How do you grip a protein surface made mostly of loops? This site on Microfibril-associated glycoprotein 4-like, from Euteleosteomorpha, mixes greasy side chains with polar groups, charges and exposed backbone. A binder has to cover the parts that shun water while accommodating those that prefer it.

The target sequence, which may be one domain of the protein: MKVIHERKDGTVNFYHGWDQYRSGFGQASGEYWLGLENIHLLTQRKKYELRVDLEDFEGAKVHVQYSSFSVDSEHEGYKLHLSGFKDGGDGKSMDEHNGQKFSTFDKDQDTHASNCAKSYLGGWWYGECHSVNPNGVYLWGDSIYGIGINWVYWKGYKYSLNAIEMKIRPVE

The starting design, a 68-residue minibinder: ETLREYLEDLSSGLVRIPEISDEEAARLLRNLALNRRKNAGLDMSDEEIERMVERIVAELEEERRRRQ

The predicted pose of the binder on its target:
């Protein structure tokens, strides 16, 4: 599978604007964001599935999968399309972000009155605002509400994860 | 990107979050600096980190006063 996003040690700054989220940042050997334009081009050429692997600081690991994942063009706000959620019976979906446009602190496309990217210190497909914050601040576990690397249906708004890896694979 | 640049970027964001007090922001920035040094193996003394964090926190507090 091709890695499009990775958090693991807090060595890379993820609080970036539109240009950086569009083109990508970090190191493929470490913490990393592939870039919205690259993700768009990949997911428009072939049909892709998504897997997200998550880890806490106590060694617990969970994952979520979607059989269909794509990101629209920049003109369309890099809108997220997810379907075919494969739930292991624990309800850890990111479905609330499906259909949202991508927002950064300098380009607010969310559905909230205030700028979610500014409020939660990240870049993501924010709505009102998030149930997952994979590009949030790396805070090593227990943390201030909402600004960490949160996966709310697993560890809540006050826990920043040890690791997250988002991967895509072509279907066929 | 240097540790200083990282902390300055986050500080600029923290300025805009009134739910996070100046004290909480200061503790967060210090914790981030210490963990970044440990995790990235930075060759920086405790004194260097404290001086850097103190300057960035002072700037955050001043900017928040201007915004009220």
């Amino acid at each position: 599978m091709k890695v499009i996003h990775e958090r693991k040690d807090g060595t890379v700054n993820f609080y970036h604007g539109w240009d950086q989220y569009r083109s990508g940042f970090g190191q493929a050997s470490g913490e990393y964001w592939l870039g919205l334009e690259n993700i768009h081009l990949l997911t428009q050429r072939k049909k892709y599935e998504l897997r997200v692997d998550l880890e806490d600081f106590e060694g617990a690991k969970v994952h979520v999968q979607y059989s269909s994942f794509s990101v629209d063009s920049e003109h369309e706000g890099y809108k997220l399309h997810l379907s075919g959620f494969k739930d292991g019976g624990d309800g850890k979906s990111m479905d609330e972000h499906n259909g949202q446009k991508f927002s950064t602190f300098d380009k607010d496309q969310d559905t909230h009155a205030s700028n979610c990217a500014k409020s939660y210190l990240g870049g993501w497909w924010y709505g009102e605002c998030h149930s997952v914050n994979p590009n949030g601040v790396y805070l090593w576990g227990d943390s201030i509400y909402g600004i960490g690397i949160n996966w709310v249906y697993w560890k809540g708004y006050k826990y920043s994860l040890n690791a997250i890896e988002m991967k895509i694979r072509p279907v066929e | 990107e240097t540790l200083r640049e990282y902390l300055e970027d986050l500080s600029s964001g923290l300025v805009r979050i009134p739910e996070i007090s100046d004290e909480e922001a200061a503790r967060l920035l210090r914790n981030l600096a210490l963990n970044r040094r440990k995790n990235a193996g930075l060759d920086m003394s405790d004194e260097e980190i404290e001086r850097m964090v103190e300057r960035i926190v002072a700037e955050l507090e001043e900017e928040r006063r201007r915004r009220q």

Nothing here is measured at the bench: the structures are computed, and each effect is judged from the modelled interface. Every mutant is made from the current lead, initially the starting design, and compared with it.

## Asn35Val

The binder's Asn35, in helix 2, rests against the target's Trp140. With valine in its place, predicted affinity is lower, so the starting design stays. The mutant cannot be placed reliably on the target, which leaves its contacts unknown. Valine is close to asparagine in size, so the cost may come from its branched shape or lack of polarity.

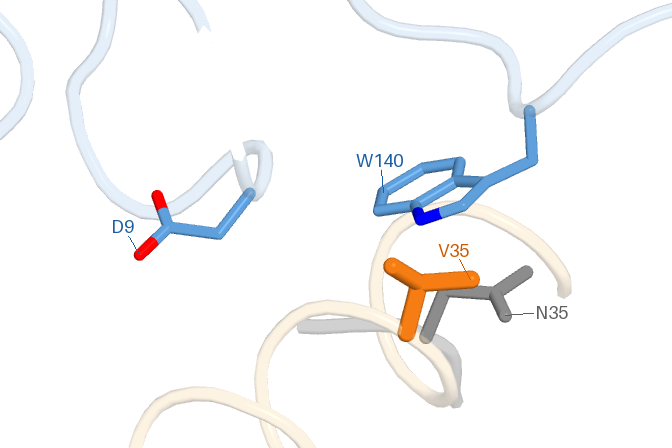
Asn35Val laid onto the earlier design's pose, with the old side chain gray, the new one orange, and target residues Asp9 and Trp140 blue. Only one of the repeated predictions is pictured each time, with dashes for its possible hydrogen bonds; some don't hold up in repeat predictions, and the text doesn't count them.

## Arg16Asp

In the binder's helix 1, Arg16 lies against the target's Lys118, one positive charge beside another. Swapping it for aspartate is predicted to boost binding greatly, and this mutant becomes the current lead. Asp16 only grazes Lys118, and the binder's Leu14 loses its contact with the target's Leu121. The gain therefore probably comes from relieving charge repulsion.

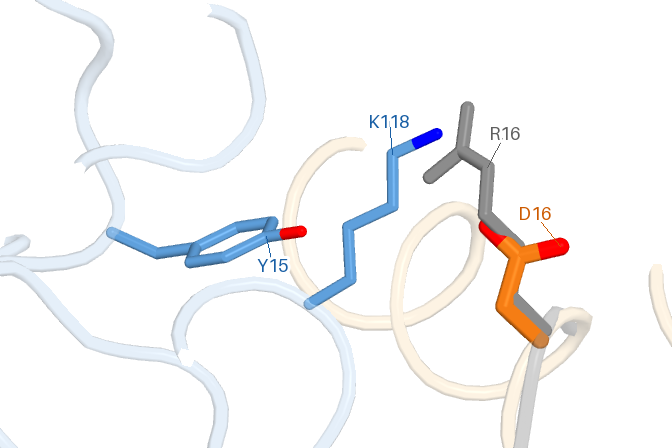
Arg16Asp with the target's Tyr15 and Lys118.

## Ile20Glu

Ile20 sits in the loop after the binder's first helix and leans on the target's Ile144. When it becomes glutamate, predicted affinity falls steeply. No dependable binding geometry emerges, but a carboxylate is costly to strip of water and is likely a poor partner for isoleucine.

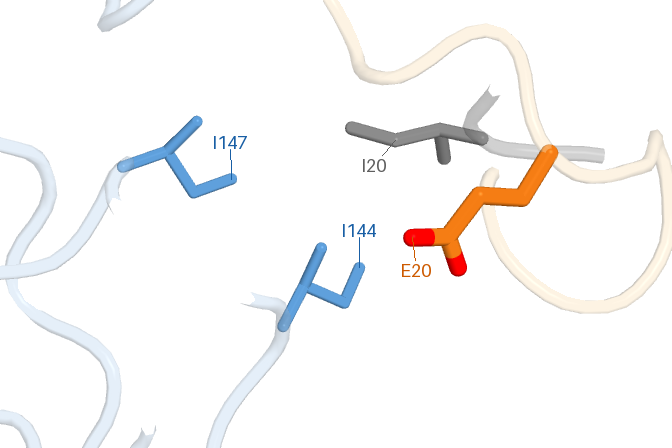
Ile20Glu overlaid on the earlier design's pose, with the target's Ile144 and Ile147.

## Ile20Lys

This swap gives the binder's Ile20, the neighbor of target Ile144, a positive charge instead. Predicted affinity is much lower, and the binder's placement is again uncertain. Since both charges fare badly, the likely problem is the loss of a hydrophobic contact.

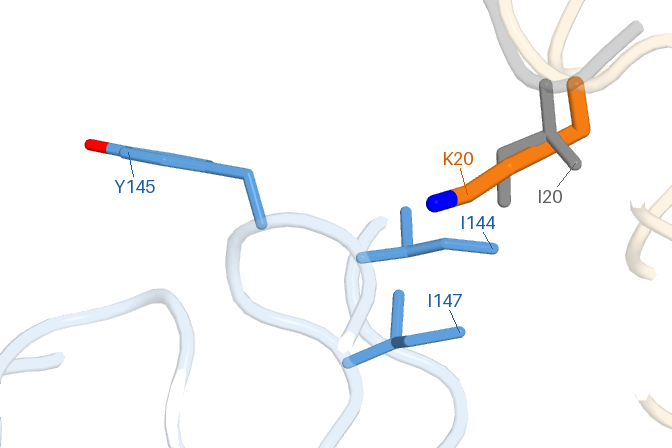
Ile20Lys overlaid on the earlier design's pose, with the target's Ile144, Tyr145 and Ile147.

## Asn35Thr

Threonine, small and polar, replaces the binder's Asn35 against the target's Trp140. The swap is predicted to diminish binding. Thr35 still lies against the tryptophan, so the contacts alone do not explain the drop.

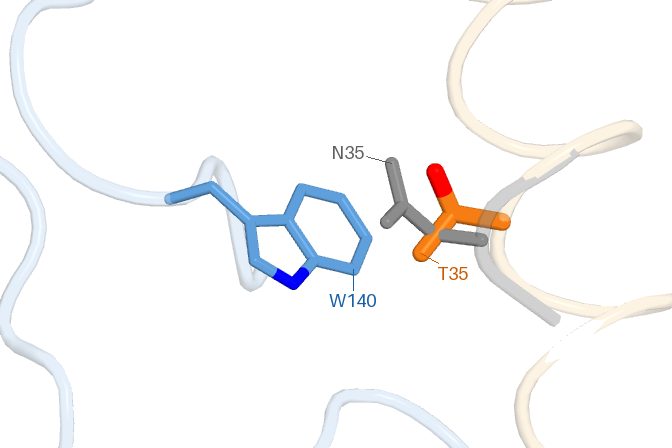
Asn35Thr with the target's Trp140.

## Asn35Ile

Here the binder's Asn35 becomes isoleucine, offering its partner, target Trp140, a larger hydrocarbon. Predicted affinity falls sharply, and the modelled complex is too uncertain to read. Isoleucine is branched and nonpolar like valine, so its extra bulk may account for the heavier penalty.

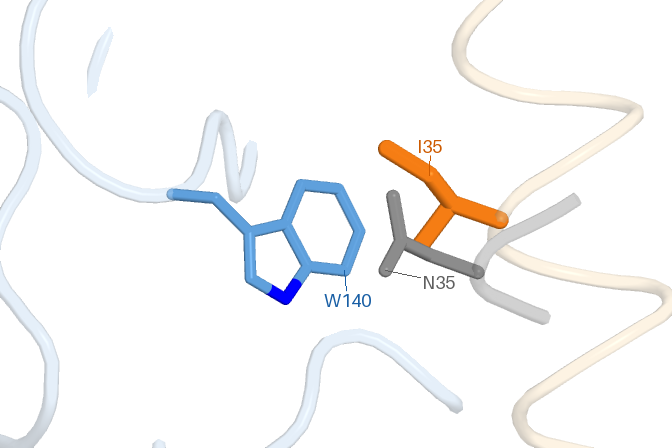
Asn35Ile with the target's Trp140.

## Ser45Thr

Ser45 lies in a binder loop and makes no consistent contact with the target. Threonine adds just a methyl group, yet predicted affinity is lower. Thr45 does not engage the target either, while the binder's Leu28 loses touch with the target's Leu139. An indirect effect through loop shape is possible, though the cause is unclear.

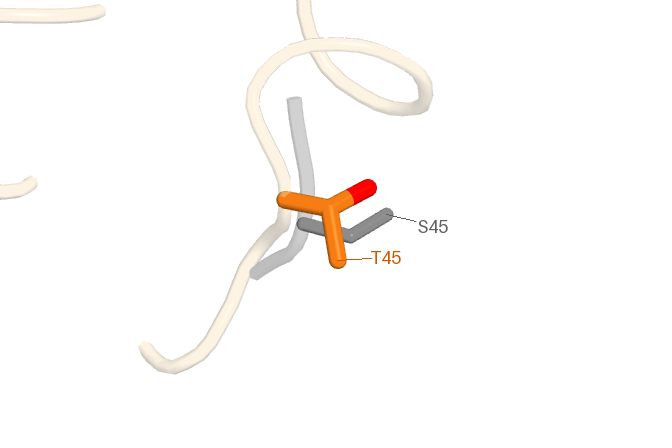
Ser45Thr with the old binder laid onto the new pose and no target residue near enough to draw.

## Leu32Val

Leu32, in the binder's helix 2, nestles against the target's Val137 and Trp140. Shortening it to valine is predicted to boost binding, and the current lead now carries both Asp16 and Val32. The valine only brushes the target's Leu139 and Trp140, but binder Leu14 regains its contact with target Leu121. A smaller residue here may let the binder settle better elsewhere.

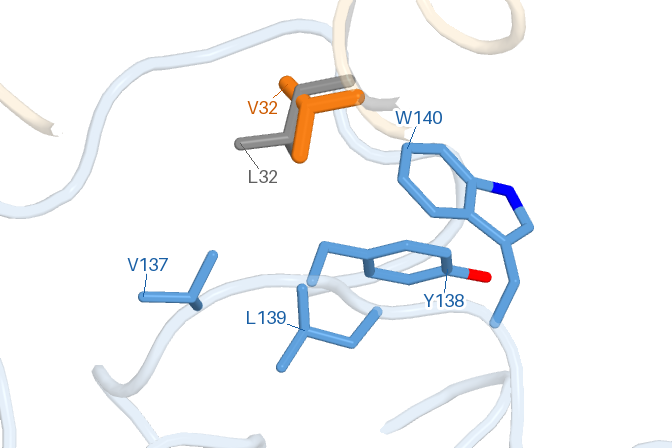
Leu32Val with the target's Val137, Tyr138, Leu139 and Trp140.

## Glu24Lys

The binder's Glu24, also in helix 2, makes glancing contact with the target's Ile144. Reverse its charge with lysine and predicted affinity falls. Lys24 touches Ile144 just as lightly, so the contacts offer no explanation. Longer-range electrostatics may contribute.

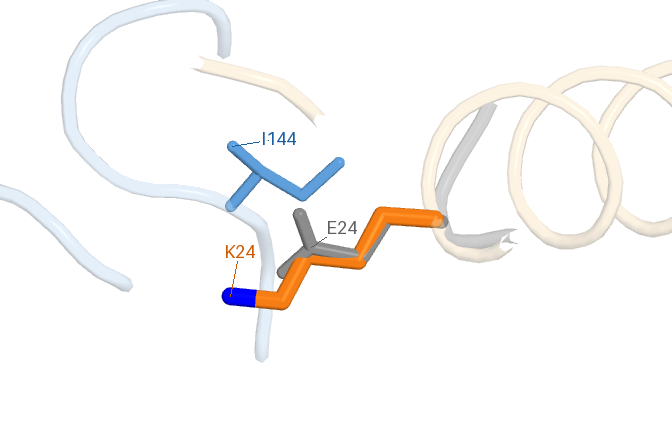
Glu24Lys with the target's Ile144.

## Leu14Ala

Leu14, in the binder's helix 1, meets the target's Leu121. Trimming it to alanine is predicted to diminish binding severely. The mutant has no trustworthy docked position, but a lone methyl group probably cannot fill the space that leucine occupies against this hydrophobic patch.

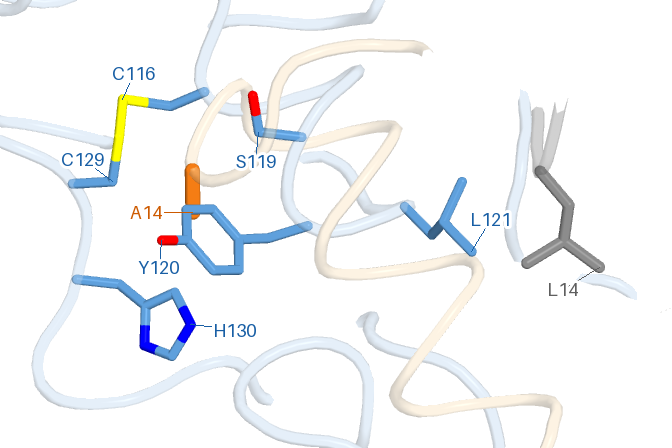
Leu14Ala overlaid on the earlier design's pose, with target residues including Ser119, Tyr120, Leu121 and His130.

## Asp16Lys

The binder's Asp16 sits just within reach of the target's Lys118, and this swap makes it a lysine too. Predicted affinity is far lower. Lys16 finds no lasting contact with the target. Both arginine and lysine now compare poorly with aspartate, which supports the idea that Lys118 repels a positive charge here.

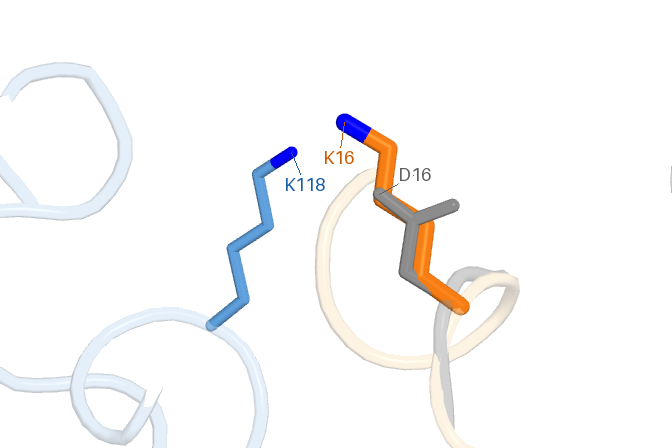
Asp16Lys with the target's Lys118.

## Asn35Phe

Aromatic rings often stack, and replacing the binder's Asn35 with phenylalanine offers one to the neighboring target Trp140. The result is a large fall in predicted affinity. No convincing bound arrangement appears, so there is no evidence of stacking. The ring may simply need more room than the site allows.

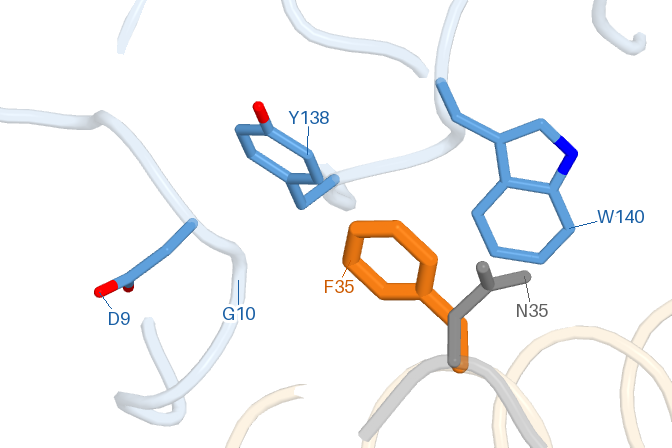
Asn35Phe with the target's Asp9, Gly10, Tyr138 and Trp140.

## Ile20Ala

In the current lead, the binder's Ile20 contacts both Ile144 and Ile147 of the target. With alanine there, predicted affinity is lower. Ala20 keeps only a faint touch on Ile144. The penalty is milder than those of glutamate and lysine in an earlier lead, suggesting that losing hydrophobic bulk hurts and adding charge hurts more.

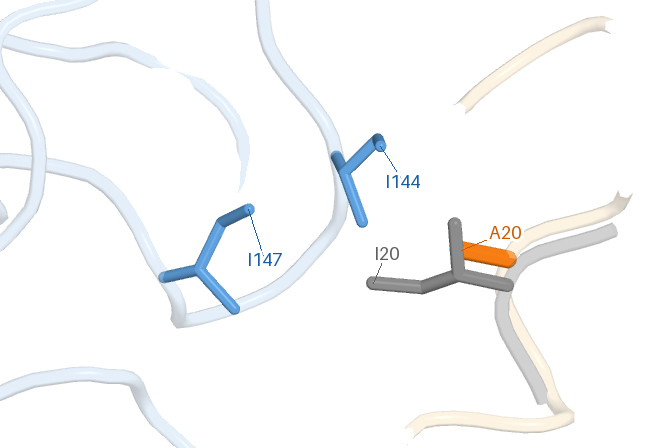
Ile20Ala with the target's Ile144 and Ile147.

## Asn35Tyr

Tyrosine brings both a ring and a polar hydroxyl to the spot where binder Asn35 meets target Trp140. This swap is predicted to diminish binding greatly. Tyr35 does lie against Trp140, and the binder's Val32 makes fuller contact with it too, but the binder shifts on the target. Making room for the ring likely disturbs the overall fit.

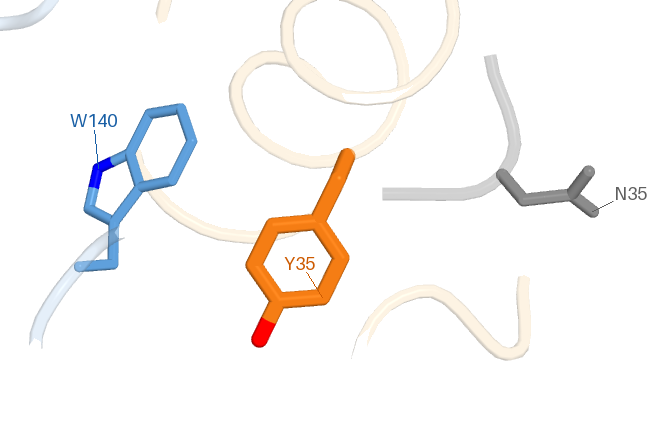
Asn35Tyr with the target's Trp140 and the old binder laid onto the new pose.

## Tyr6Gln

Tyr6, in the binder's helix 1, rests on the target's Asn13. Predicted affinity falls a long way when it becomes glutamine. Gln6 keeps the Asn13 contact and hydrogen-bonds to the backbone of target Thr11, but the binder moves, and its Arg36 loses both its hydrogen bond and its packing with Thr11. The rigid ring may help seat the binder in a way that flexible glutamine cannot.

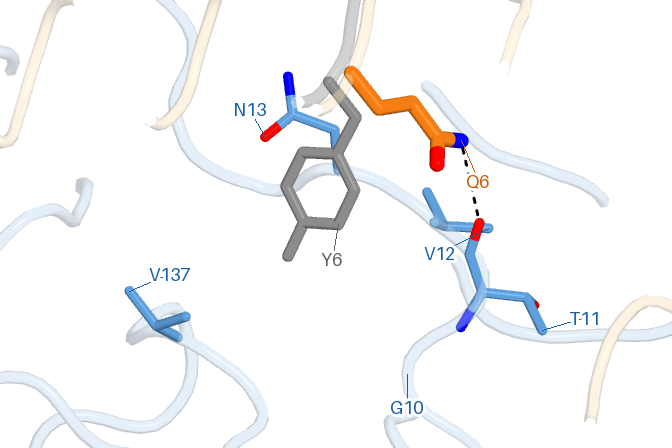
Tyr6Gln with the target's Gly10, Thr11, Val12, Asn13 and Val137.

## Asn35Thr alongside Val32

Threonine again replaces the binder's Asn35 next to target Trp140, this time in a design carrying Val32. Predicted affinity is lower here as well. Thr35 keeps its contact with Trp140 and adds a hydrogen bond to it, while binder Leu10 parts from target Val137. Taken together, the threonine mutants suggest that asparagine's shape matters, and that being small and polar is not enough.

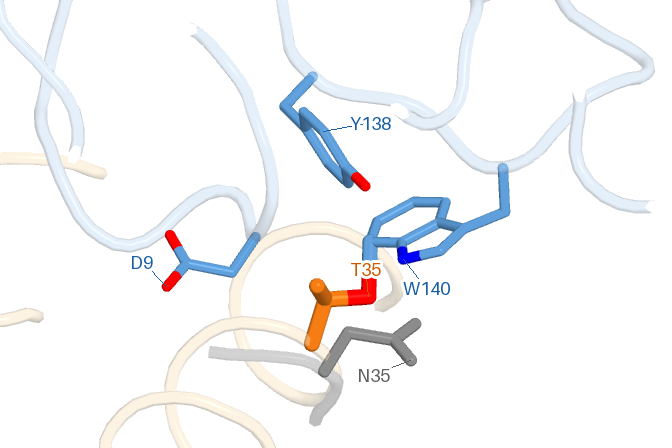
Asn35Thr with the target's Asp9, Tyr138 and Trp140.

## Arg36Ile

Arg36, in the binder's helix 2, lies along the target's Thr11 and hydrogen-bonds to its backbone. With isoleucine in its place, predicted affinity rises sharply, and the swap joins the current lead. Ile36 only skims the target's Gly10, Thr11 and Trp140, so new contacts do not account for the gain. Perhaps immobilizing and partly dehydrating a long, charged arginine costs more than its hydrogen bond returns.

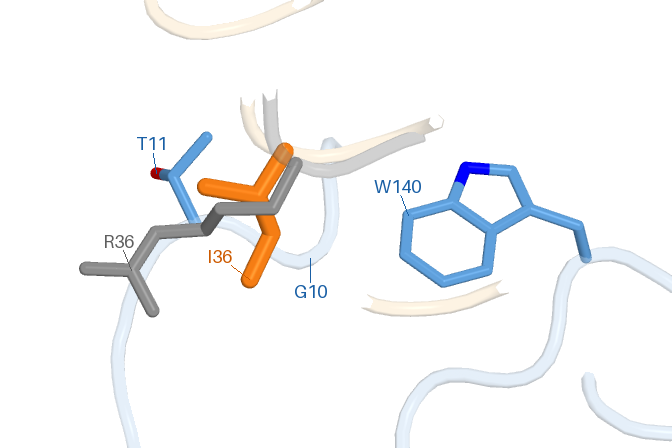
Arg36Ile with the target's Gly10, Thr11 and Trp140.

## Asp9Pro

The binder's own Asp9, in helix 1, hydrogen-bonds to the target's Asn13. Changing it to proline is predicted to diminish binding drastically. Pro9 makes only light contact with target Asn13 and Tyr15, and binder Glu1 also loses its hold on Asn13. Binder Tyr6 picks up a hydrogen bond to the backbone of target Gly10 and a contact with Val12. Proline lacks the backbone NH that a helix relies on, so it probably distorts this segment as well as removing aspartate's hydrogen bond.

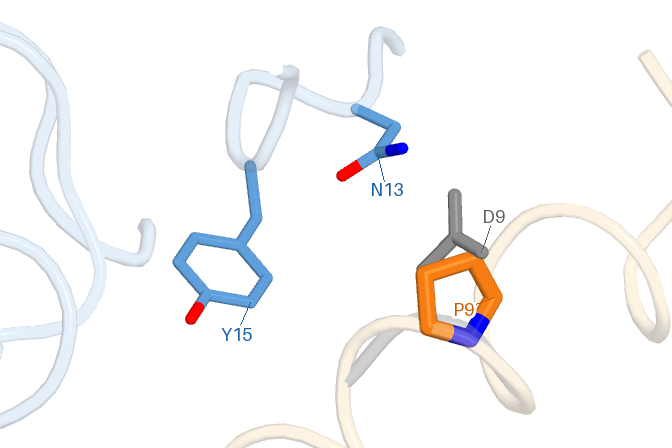
Asp9Pro in the binder, with the target's Asn13 and Tyr15.

## What this target wants

The best design combines Arg16Asp, Leu32Val and Arg36Ile, and its predicted affinity is far higher than that of the starting design.

Its sequence: ETLREYLEDLSSGLVDIPEISDEEAARLLRNVALNIRKNAGLDMSDEEIERMVERIVAELEEERRRRQ

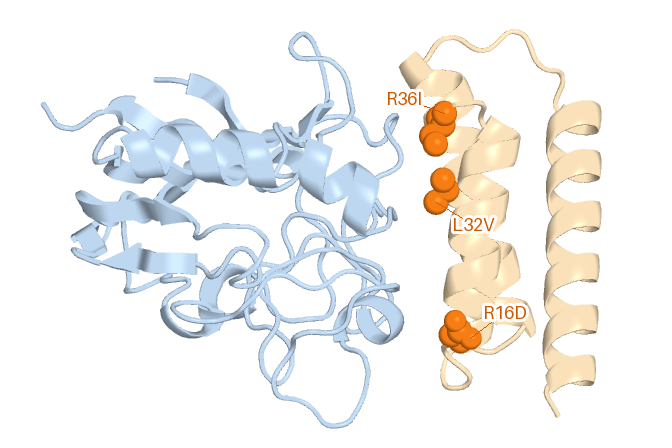
The whole final complex, with the target pale blue, the binder pale orange, and side chains that differ from the start as orange spheres.

In this confidently modelled interface, the binder lays a run of hydrophobic residues on the target: Leu10 on Val137, Leu14 on Leu121, Ile17 on Ser119 and Leu121, Ile20 on Ile144, and Leu28 on Leu139. Of these, positions 14 and 20 are the ones tested, and the predictions favor keeping a sizeable nonpolar side chain at both.

Polar residues complete the fit. The binder's Glu1 and Asp9 hydrogen-bond to target Asn13, with Tyr6 resting against it, and binder Asn39 hydrogen-bonds to the backbone of target Asp9. The predictions favor keeping the binder's Tyr6 and Asp9. At binder position 35, against target Trp140, they prefer asparagine to every replacement tried, with the bulkier ones faring worst.

Binder positions with only light contact matter too. The predictions favor aspartate at 16 near target Lys118, glutamate over lysine at 24, compact valine over leucine at 32, and isoleucine over arginine at 36. They argue against a positive charge at 16, either charge at 20, alanine at 14 or 20, proline at 9, and even threonine at the noncontacting position 45. They also caution against chasing hydrogen bonds alone, since at this site a mutant can add one while predicted affinity falls, or give one up while it rises.